Redesigning a minibinder for a bacterial nucleotidyltransferase domain, one residue at a time

The target is a nucleotidyltransferase domain-containing protein from a Spirochaetaceae bacterium, and the sequence used here may be only one domain of it. Proteins of this family typically transfer a nucleotide onto another molecule.

Target sequence: MLRILTAGCMIVERTGMVDIDAAADFQRKRVERILAARRERWAIAAADAERIVAMIVRKYQPDAVYQWGSVLRPEKFTEVSDIDIAVEGVDDPAQFSELLGEAEDMTRLPLDIVQLEHIEPEFRELIVRYGRCVHERTN

The site combines the loop at the target's start (Met1 to Ala7), the helical stretch from Gly8 to Thr15, the helix from Ile20 to Arg38, and a small patch from Arg73 to Glu79. Its surface is mixed. Leu2, Ile4, Leu5, Ile11, Val31, Ile34 and Leu35 offer greasy contacts, Arg14, Arg28, Arg30 and Arg38 bring positive charge, and Asp21, Glu75 and Glu79 bring negative charge.

The binder is an 84-residue minibinder built mostly from four helices. Helices 1, 3 and 4 supply most of its starting contacts.

Starting binder sequence: SKKEILKKVKKLGELVMEFAEEKGGEVETEELLKEVIKLAAEVKLNAEELFYFAAASEPMFPDPEETDNFPTDLYVDVKELENQ

Folding the sequences together gives this model.
């Protein structure tokens, strides 16, 4: 586009025409505001995820539960991030459907719950390797 | 110094324009952001100095609906590079 092709000229002209310090301060404050909102959203996600995991463990007695994805990395949690949970040992389709509906009622954030038994082996390996096991049945 | 910062910002703008010319003036936002991060490292522009670039390049990065988080995403990525 013409705007992109003139970027160098626009940058030089703009640094001479505007109060560049004030404009940079405006961008800094914008970034601070967005990062603060992201941290707040992450805190809500983390709290909701803990409550959901506790409900799953108590009511469905799974073999294992993992948290994974950006909720584990606060600095990577953005406005479009979701809560990611993986469950092993809730095979009955009716029970899993009930689990999912109940979990969805416990958060206003996007929620992704997968069954470890039903995903691609490569993806399962990534969840086990890079995720956080928050529950595992020893017996 | 401010003079050094603006020299880096100008150089970065020139490199971004060179990249855009290679792509025929059509670049997806995600691809552009990746290239800006790489070029910022080449001119040794740090995260704080990026606010000067963002301010100077505001008209260049269009559609706020697609690039509203542009300065924020760039800041986070450059900050990670600084911490390596």
């Amino acid at each position: 586009m013409l705007r992109i092709l003139t970027a160098g000229c626009m940058i030089v002209e703009r640094t001479g025409m505007v109060d560049i310090d004030a404009a940079a301060d405006f961008q800094r404050k914008r970034v601070e505001r967005i990062l603060a909102a992201r941290r707040e959203r992450w805190a809500i996600a983390a709290a909701d995820a803990e409550r959901i995991v506790a409900m799953i463990v108590r009511k469905y007695q799974p073999d294992a539960v993992y948290q994974w994805g950006s909720v584990l990395r606060p600095e990577k949690f953005t406005e479009v991030s979701d809560i990611d949970i993986a469950v092993e040992g809730v095979d009955d389709p009716a029970q899993f459907s009930e689990l999912l509906g109940e979990a969805e009622d416990m958060t206003r954030l996007p929620l992704d719950i997968v069954q470890l038994e039903h995903i691609e082996p490569e993806f399962r390996e990534l969840i086990v390797r890079y995720g956080r096991c928050v529950h595992e049945r020893t017996n | 110094s401010k003079k050094e910062i603006l020299k880096k910002v100008k150089k970065l703008g020139e490199l971004v324009m060179e990249f855009a010319e290679e792509k025929g003036g059509e670049v997806e936002t995600e691809e552009l952001l990746k290239e800006v991060i790489k070029l910022a490292a080449e001119v040794k522009l740090n995260a704080e100095e990026l606010f000067y670039f963002a301010a100077a390049s505001e008209p260049m990065f269009p559609d706020p609906e697609e690039t509203d988080n542009f300065p924020t995403d760039l800041y986070v990525d450059v900050k990670e590079l600084e911490n390596q």

All structures here are computed models, and every shift in binding is likewise a prediction, not a laboratory measurement. Each step tests a substitution on the best sequence so far, called the parent sequence. A substitution joins the parent only if its predicted binding improves.

Step 1. The first substitution is G25L, in the loop after helix 1. The binder's Gly25 has no side chain to offer and only grazes the target's Met1 and Ile4. With leucine there, predicted binding is far weaker, so the parent sequence stays as it was. The model finds no reliable placement for the variant, so its contacts can't be read. The added bulk may be hard to fit in this tight spot.

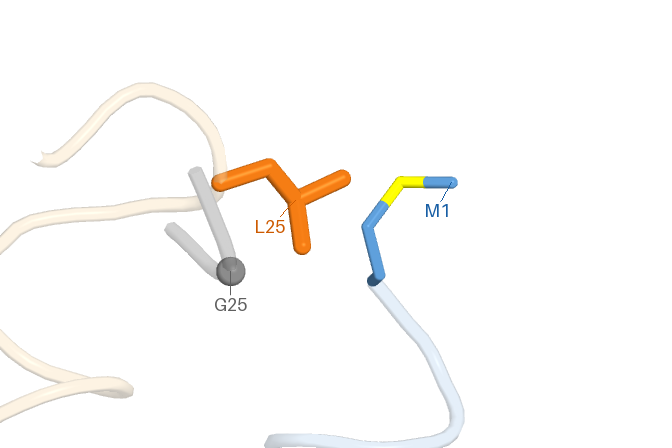
G25L laid onto the earlier design's pose, with the old side chain in gray, the new one in orange and the target's Met1 in blue. Each close-up shows one of several predicted models, with close polar atoms joined by dashes; the text goes by what most predictions agree on, which may be fewer bonds.

Step 2. E21M falls on helix 1, where the binder's Glu21 lies against the target's Leu5. The variant is predicted to bind much more weakly, and glutamate is kept. Methionine might seem a natural partner for a leucine, yet the complex can't be modelled with confidence. The known contacts don't explain the result.

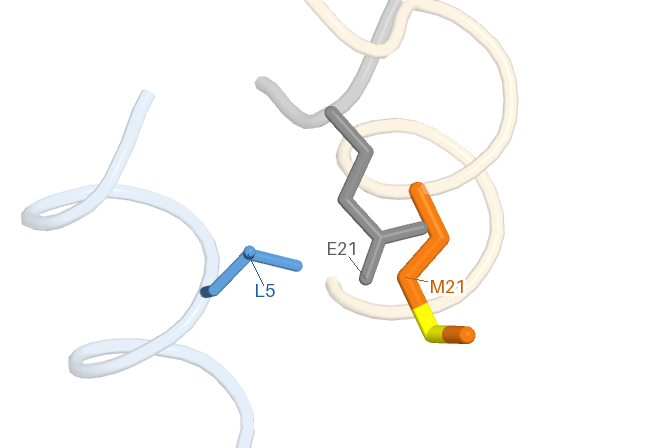
E21M near the target's Leu5.

Step 3. On helix 3, F53N replaces an aromatic side chain that rests on the target's Ile11. The result is a large predicted loss, and Phe53 remains in the parent sequence. No trustworthy pose emerges for the variant. One plausible reason is that asparagine's polar amide is a poor substitute for a greasy ring beside isoleucine.

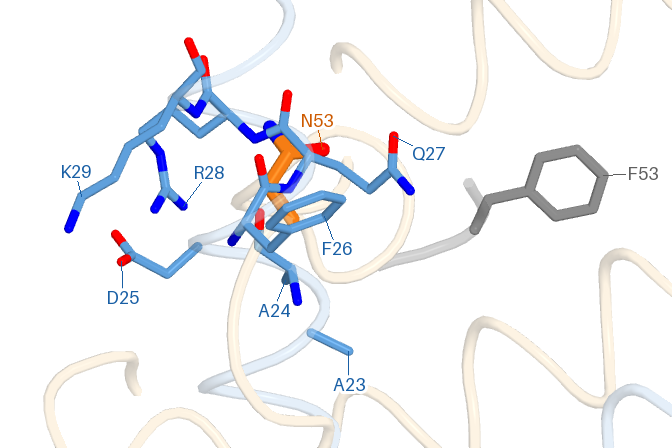
F53N laid onto the earlier design's pose, with the target's Ala23 to Lys29 drawn.

Step 4. K2H sits near the start of helix 1. The binder's Lys2 lies against the target's Asp21 and forms a salt bridge with it. The histidine variant is predicted to bind far worse, and the parent sequence doesn't change. Its position on the target is too uncertain to list new contacts. Histidine is mostly uncharged at neutral pH, so a weaker attraction to Asp21 is a likely contributor.

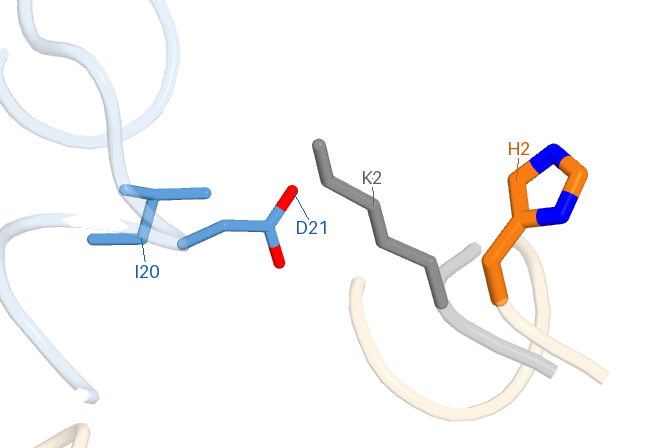
K2H laid onto the earlier design's pose, near the target's Ile20 and Asp21.

Step 5. V76K is on helix 4, where the binder's Val76 makes only slight contact with the target's Leu35 and Glu75. Predicted binding is much weaker with lysine, so valine stays. Once again the modelled pose is unreliable. A charged side chain probably suits Leu35 less well than valine does, even with Glu75 nearby.

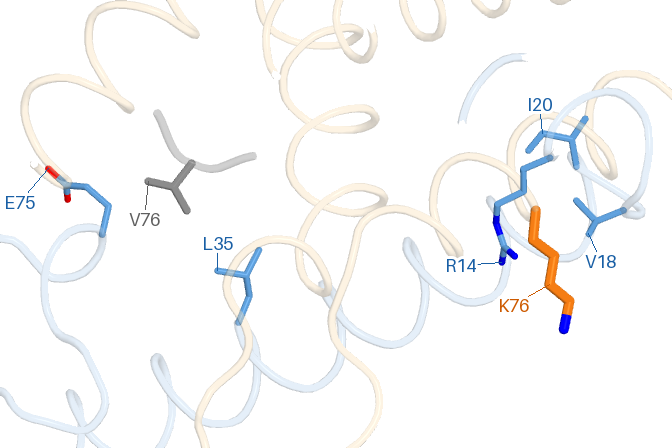
V76K laid onto the earlier design's pose, with the target's Arg14, Val18, Ile20, Leu35 and Glu75 drawn.

Step 6. F51L changes a broad contact on helix 3: the binder's Phe51 covers the target's Ala24, Gln27, Arg28 and Val31. A large predicted loss follows, and the parent sequence keeps its phenylalanine. The variant has no dependable pose to inspect. Leucine is still greasy, but it is smaller and lacks the aromatic ring, which may matter on this mixed surface.

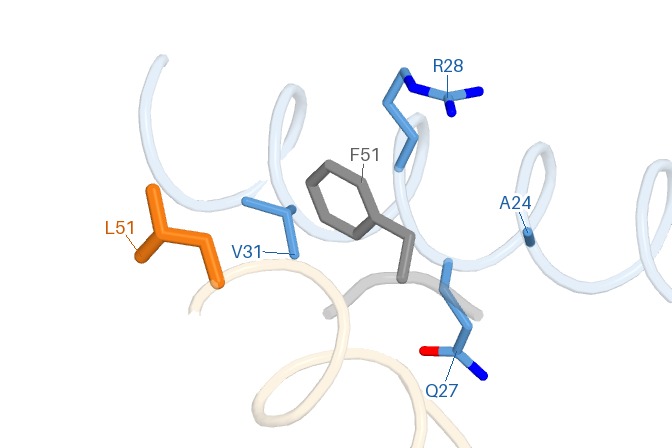
F51L laid onto the earlier design's pose, near the target's Ala24, Gln27, Arg28 and Val31.

Step 7. S57A trims a hydroxyl from helix 3, where the binder's Ser57 sits against the target's Ile11. This variant is predicted to bind more tightly, and it becomes the new parent sequence. Ala57 still touches Ile11, and a fully nonpolar side chain likely suits that neighbor better. Elsewhere, the binder's Val9 gains the target's Thr15 while Leu6 loses it, Glu26 reaches Met1, and Met17 trades Leu5 and Thr6 for Cys9.

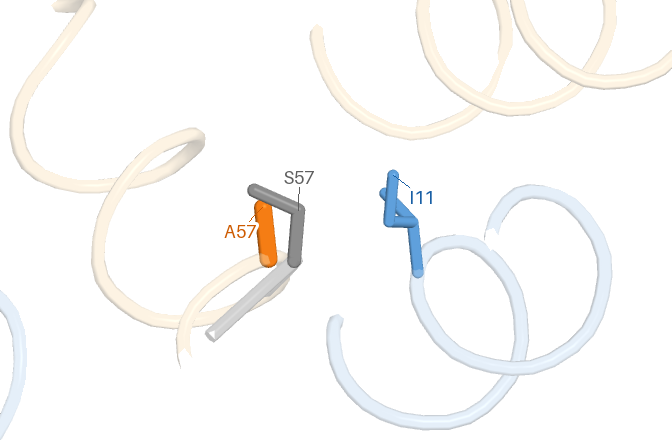
S57A beside the target's Ile11.

Step 8. P71F, on helix 4, replaces a proline that just grazes the target's Gln27 and Val31. Predicted binding is stronger again, and the parent sequence now carries S57A/P71F. Curiously, Phe71 holds no lasting contact with the target. The binder's Met17 and Glu21 now meet Thr6 and Thr29 meets Leu2, while contacts from Met17 to Cys9, Val27 to Ile4 and Phe53 to Ile11 disappear. The benefit may be indirect, but these contacts don't settle why.

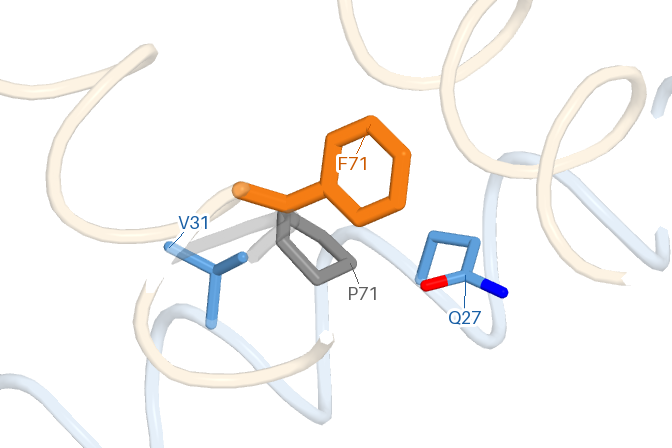
P71F near the target's Gln27 and Val31.

Step 9. M17K exchanges a greasy helix 1 side chain for a charged one; the binder's Met17 currently packs against the target's Thr6. Predicted binding is essentially unchanged, so methionine stays. Lys17 still covers Thr6, and its side chain hydrogen-bonds to the backbone of Thr6 and Gly8. Those polar contacts may make up for the lost greasy surface.

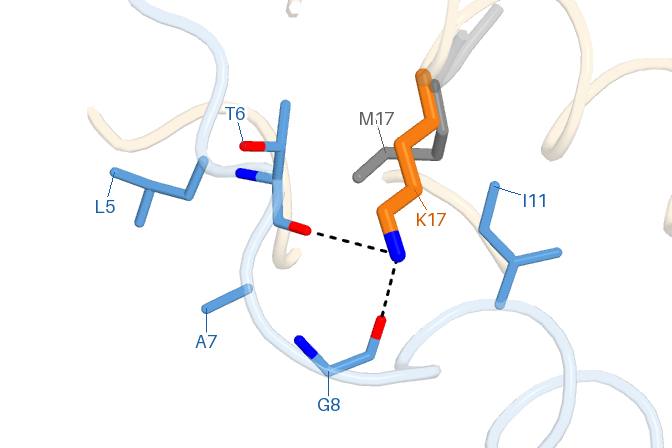
M17K with the target's Leu5, Thr6, Ala7, Gly8 and Ile11.

Step 10. A41V enlarges a side chain on helix 2 that has no lasting contact with the target. The prediction barely moves, and the parent sequence is retained. Val41 doesn't reach the target either, which fits the flat result.

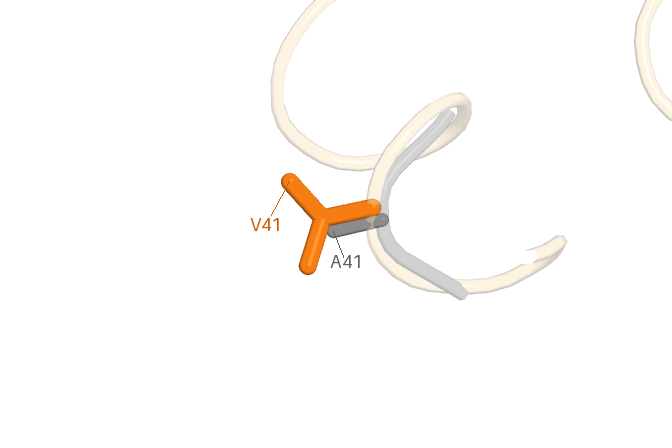
A41V, with no target residue close enough to be drawn.

Step 11. A55S adds a hydroxyl on helix 3. The binder's Ala55 packs against the target's Ala23, and its backbone hydrogen-bonds to Arg14. No real change in binding is predicted, and alanine remains. Ser55 keeps Ala23 but loses the Arg14 hydrogen bond. Farther away, the binder's Lys2 gains Ile20 and Glu66 gains Leu2, while Phe61 lets go of Ile4. These small gains and losses may roughly cancel.

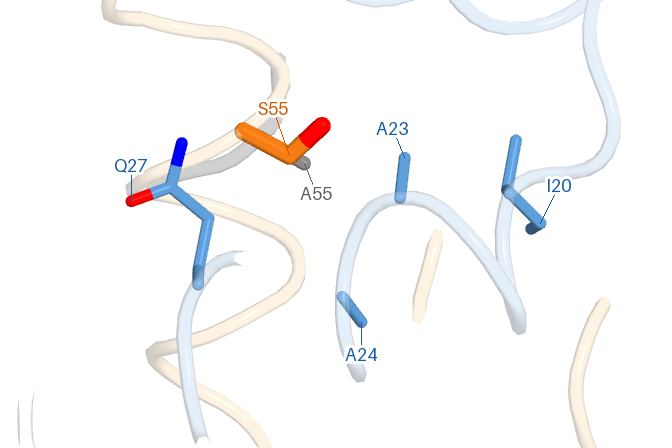
A55S near the target's Ile20, Ala23, Ala24 and Gln27.

Step 12. Y75W swaps one aromatic for another on helix 4, where the binder's Tyr75 covers the target's Val31 and Leu35. The variant is predicted to bind about as well as the parent sequence, which carries on unaltered. Trp75 keeps Leu35 but loses Val31. Its aromatic, largely greasy character probably preserves much of what tyrosine provides.

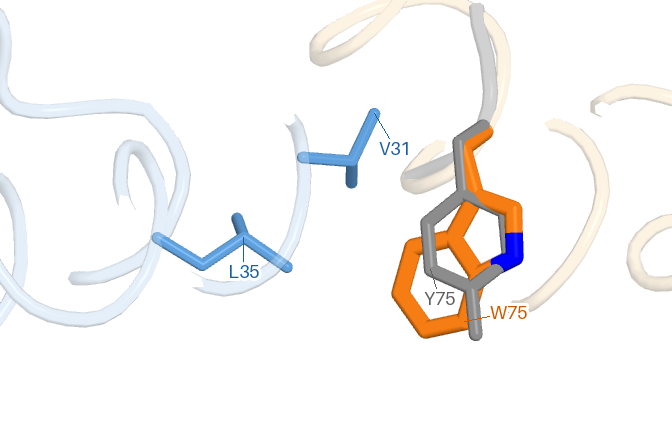
Y75W near the target's Val31 and Leu35.

Step 13. V76K returns, now on a parent sequence in which the binder's Val76 packs more fully, against the target's Leu35, Glu75 and Lys76. The variant is predicted to bind worse, and valine is kept. The new lysine's side chain hydrogen-bonds to the backbone of Glu75, but the packing on Leu35 is gone. Nearby, the binder's Asp77 loses its salt bridge with Arg73, and Asp73 its contact with the target's Lys76. Losing greasy contact and a charge pair could outweigh one new hydrogen bond.

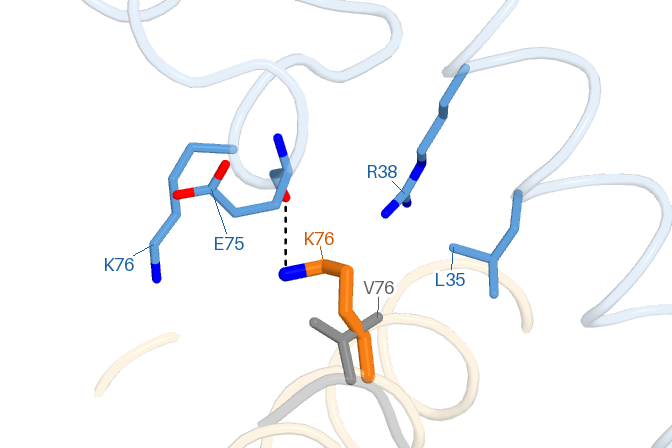
V76K with the target's Leu35, Arg38, Glu75 and Lys76.

Step 14. N46T alters a loop residue with no lasting target contact. Predicted binding holds level, so asparagine stays in the parent sequence. Thr46 makes no steady contact either, so little effect would be expected.

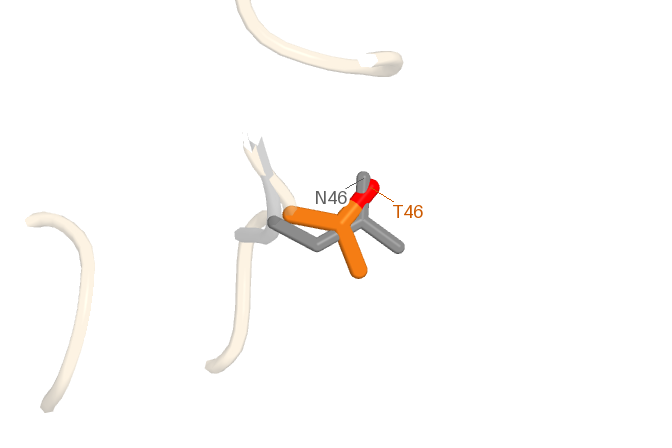
N46T, with no target residue close enough to be drawn.

Step 15. G25A revisits the loop after helix 1, where the backbones of the binder's Gly25 and the target's Ile4 share a hydrogen bond. The outcome is a predicted tie, and glycine is retained. Ala25 preserves that bond. Its single methyl group is probably small enough to fit, whereas leucine fared badly here, though on the earlier parent sequence.

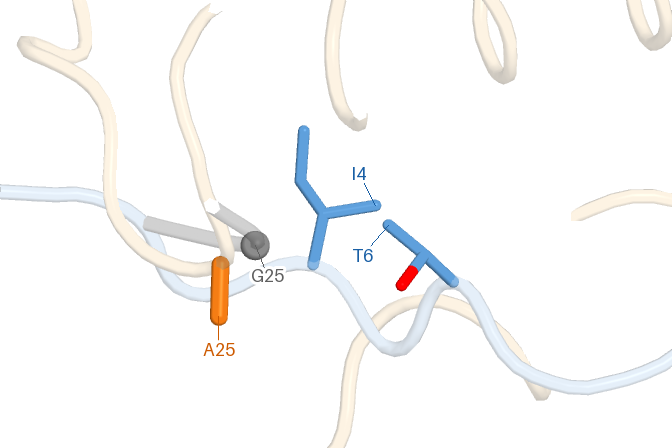
G25A near the target's Ile4 and Thr6.

Step 16. E65Y removes a negative charge from helix 4, where the binder's Glu65 sits close to the target's equally negative Glu79. Predicted binding stays about the same, and the parent sequence is not updated. Tyr65 only brushes Glu79. Relieving the repulsion may bring little because the new side chain adds so little contact.

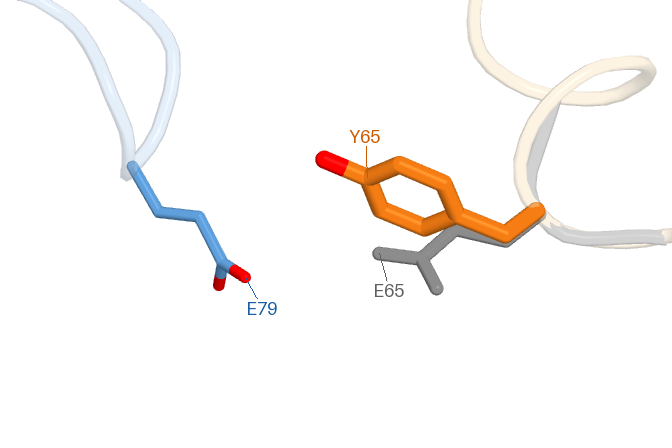
E65Y near the target's Glu79.

Step 17. F51H tests another side chain at the broad helix 3 contact, where the binder's Phe51 covers the target's Ala24, Gln27, Arg28 and Val31. Histidine is predicted to bind neither better nor worse, and phenylalanine is kept. His51 holds on to Ala24, Arg28 and Val31 but loses Gln27. Unlike leucine, histidine is aromatic, which may help explain why it is tolerated.

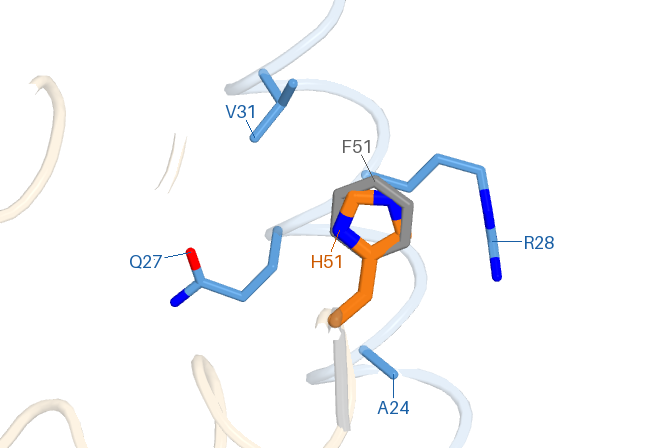
F51H with the target's Ala24, Gln27, Arg28 and Val31.

Step 18. Y52W changes a helix 3 residue with two roles: the binder's Tyr52 packs on the target's Ile20, Asp21 and Ala24, and also hydrogen-bonds to Asp21. Predicted binding shows no clear shift, so tyrosine remains. Trp52 keeps the hydrogen bond and the Ala24 contact but gives up Ile20. Another polar-capable aromatic seems able to do much the same job.

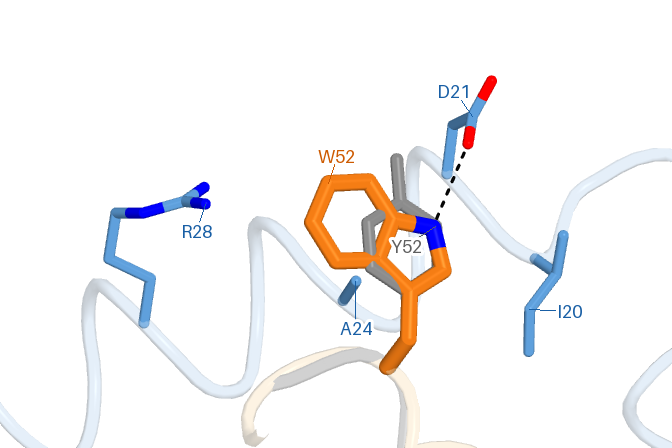
Y52W near the target's Ile20, Asp21, Ala24 and Arg28.

The best design overall is therefore the starting sequence with S57A/P71F, predicted to bind far better than the start.

Final binder sequence: SKKEILKKVKKLGELVMEFAEEKGGEVETEELLKEVIKLAAEVKLNAEELFYFAAAAEPMFPDPEETDNFFTDLYVDVKELENQ

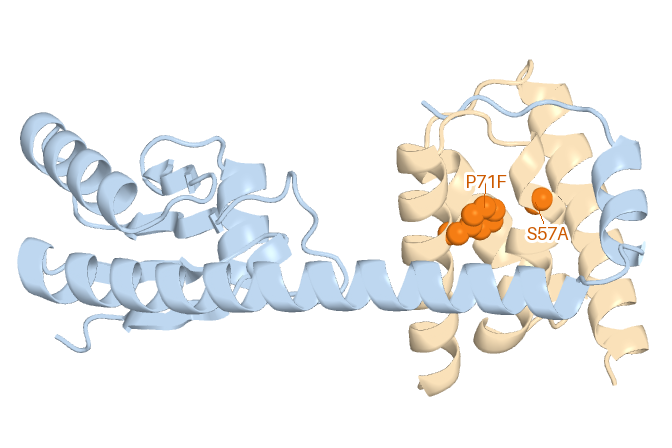
The whole final complex, with the target in pale blue, the binder in pale orange and the side chains that differ from the start as orange spheres.

What does this target want from a binder? The predictions favor greasy or aromatic side chains over its nonpolar patches. On helix 3, position 51 appears to want an aromatic ring, since histidine holds level where leucine fails, though the two were tried on different parent sequences. Positions 52 and 75 also accept a change of aromatic. Position 57 favors small, nonpolar alanine against Ile11, and position 76 favors valine near Leu35, with lysine losing out on both parent sequences.

Charge should be matched to the target. Lys2 pairs with Asp21, and histidine is a poor replacement. In the final model, the binder's Glu48, Glu58, Asp68, Asp73, Asp77 and Glu80 form salt bridges with the target's basic residues. None of these acids was varied, so keeping them is a sensible inference, not a tested rule.

At position 25, the predictions favor keeping the side chain very small: alanine is tolerated, leucine is not. Methionine at 21 and asparagine at 53 are also best avoided, although the reasons are less certain, and Phe53 has no listed target contact in the final model. Phenylalanine at 71 is favored without a clear contact to explain it, a reminder that a useful substitution need not touch the target itself.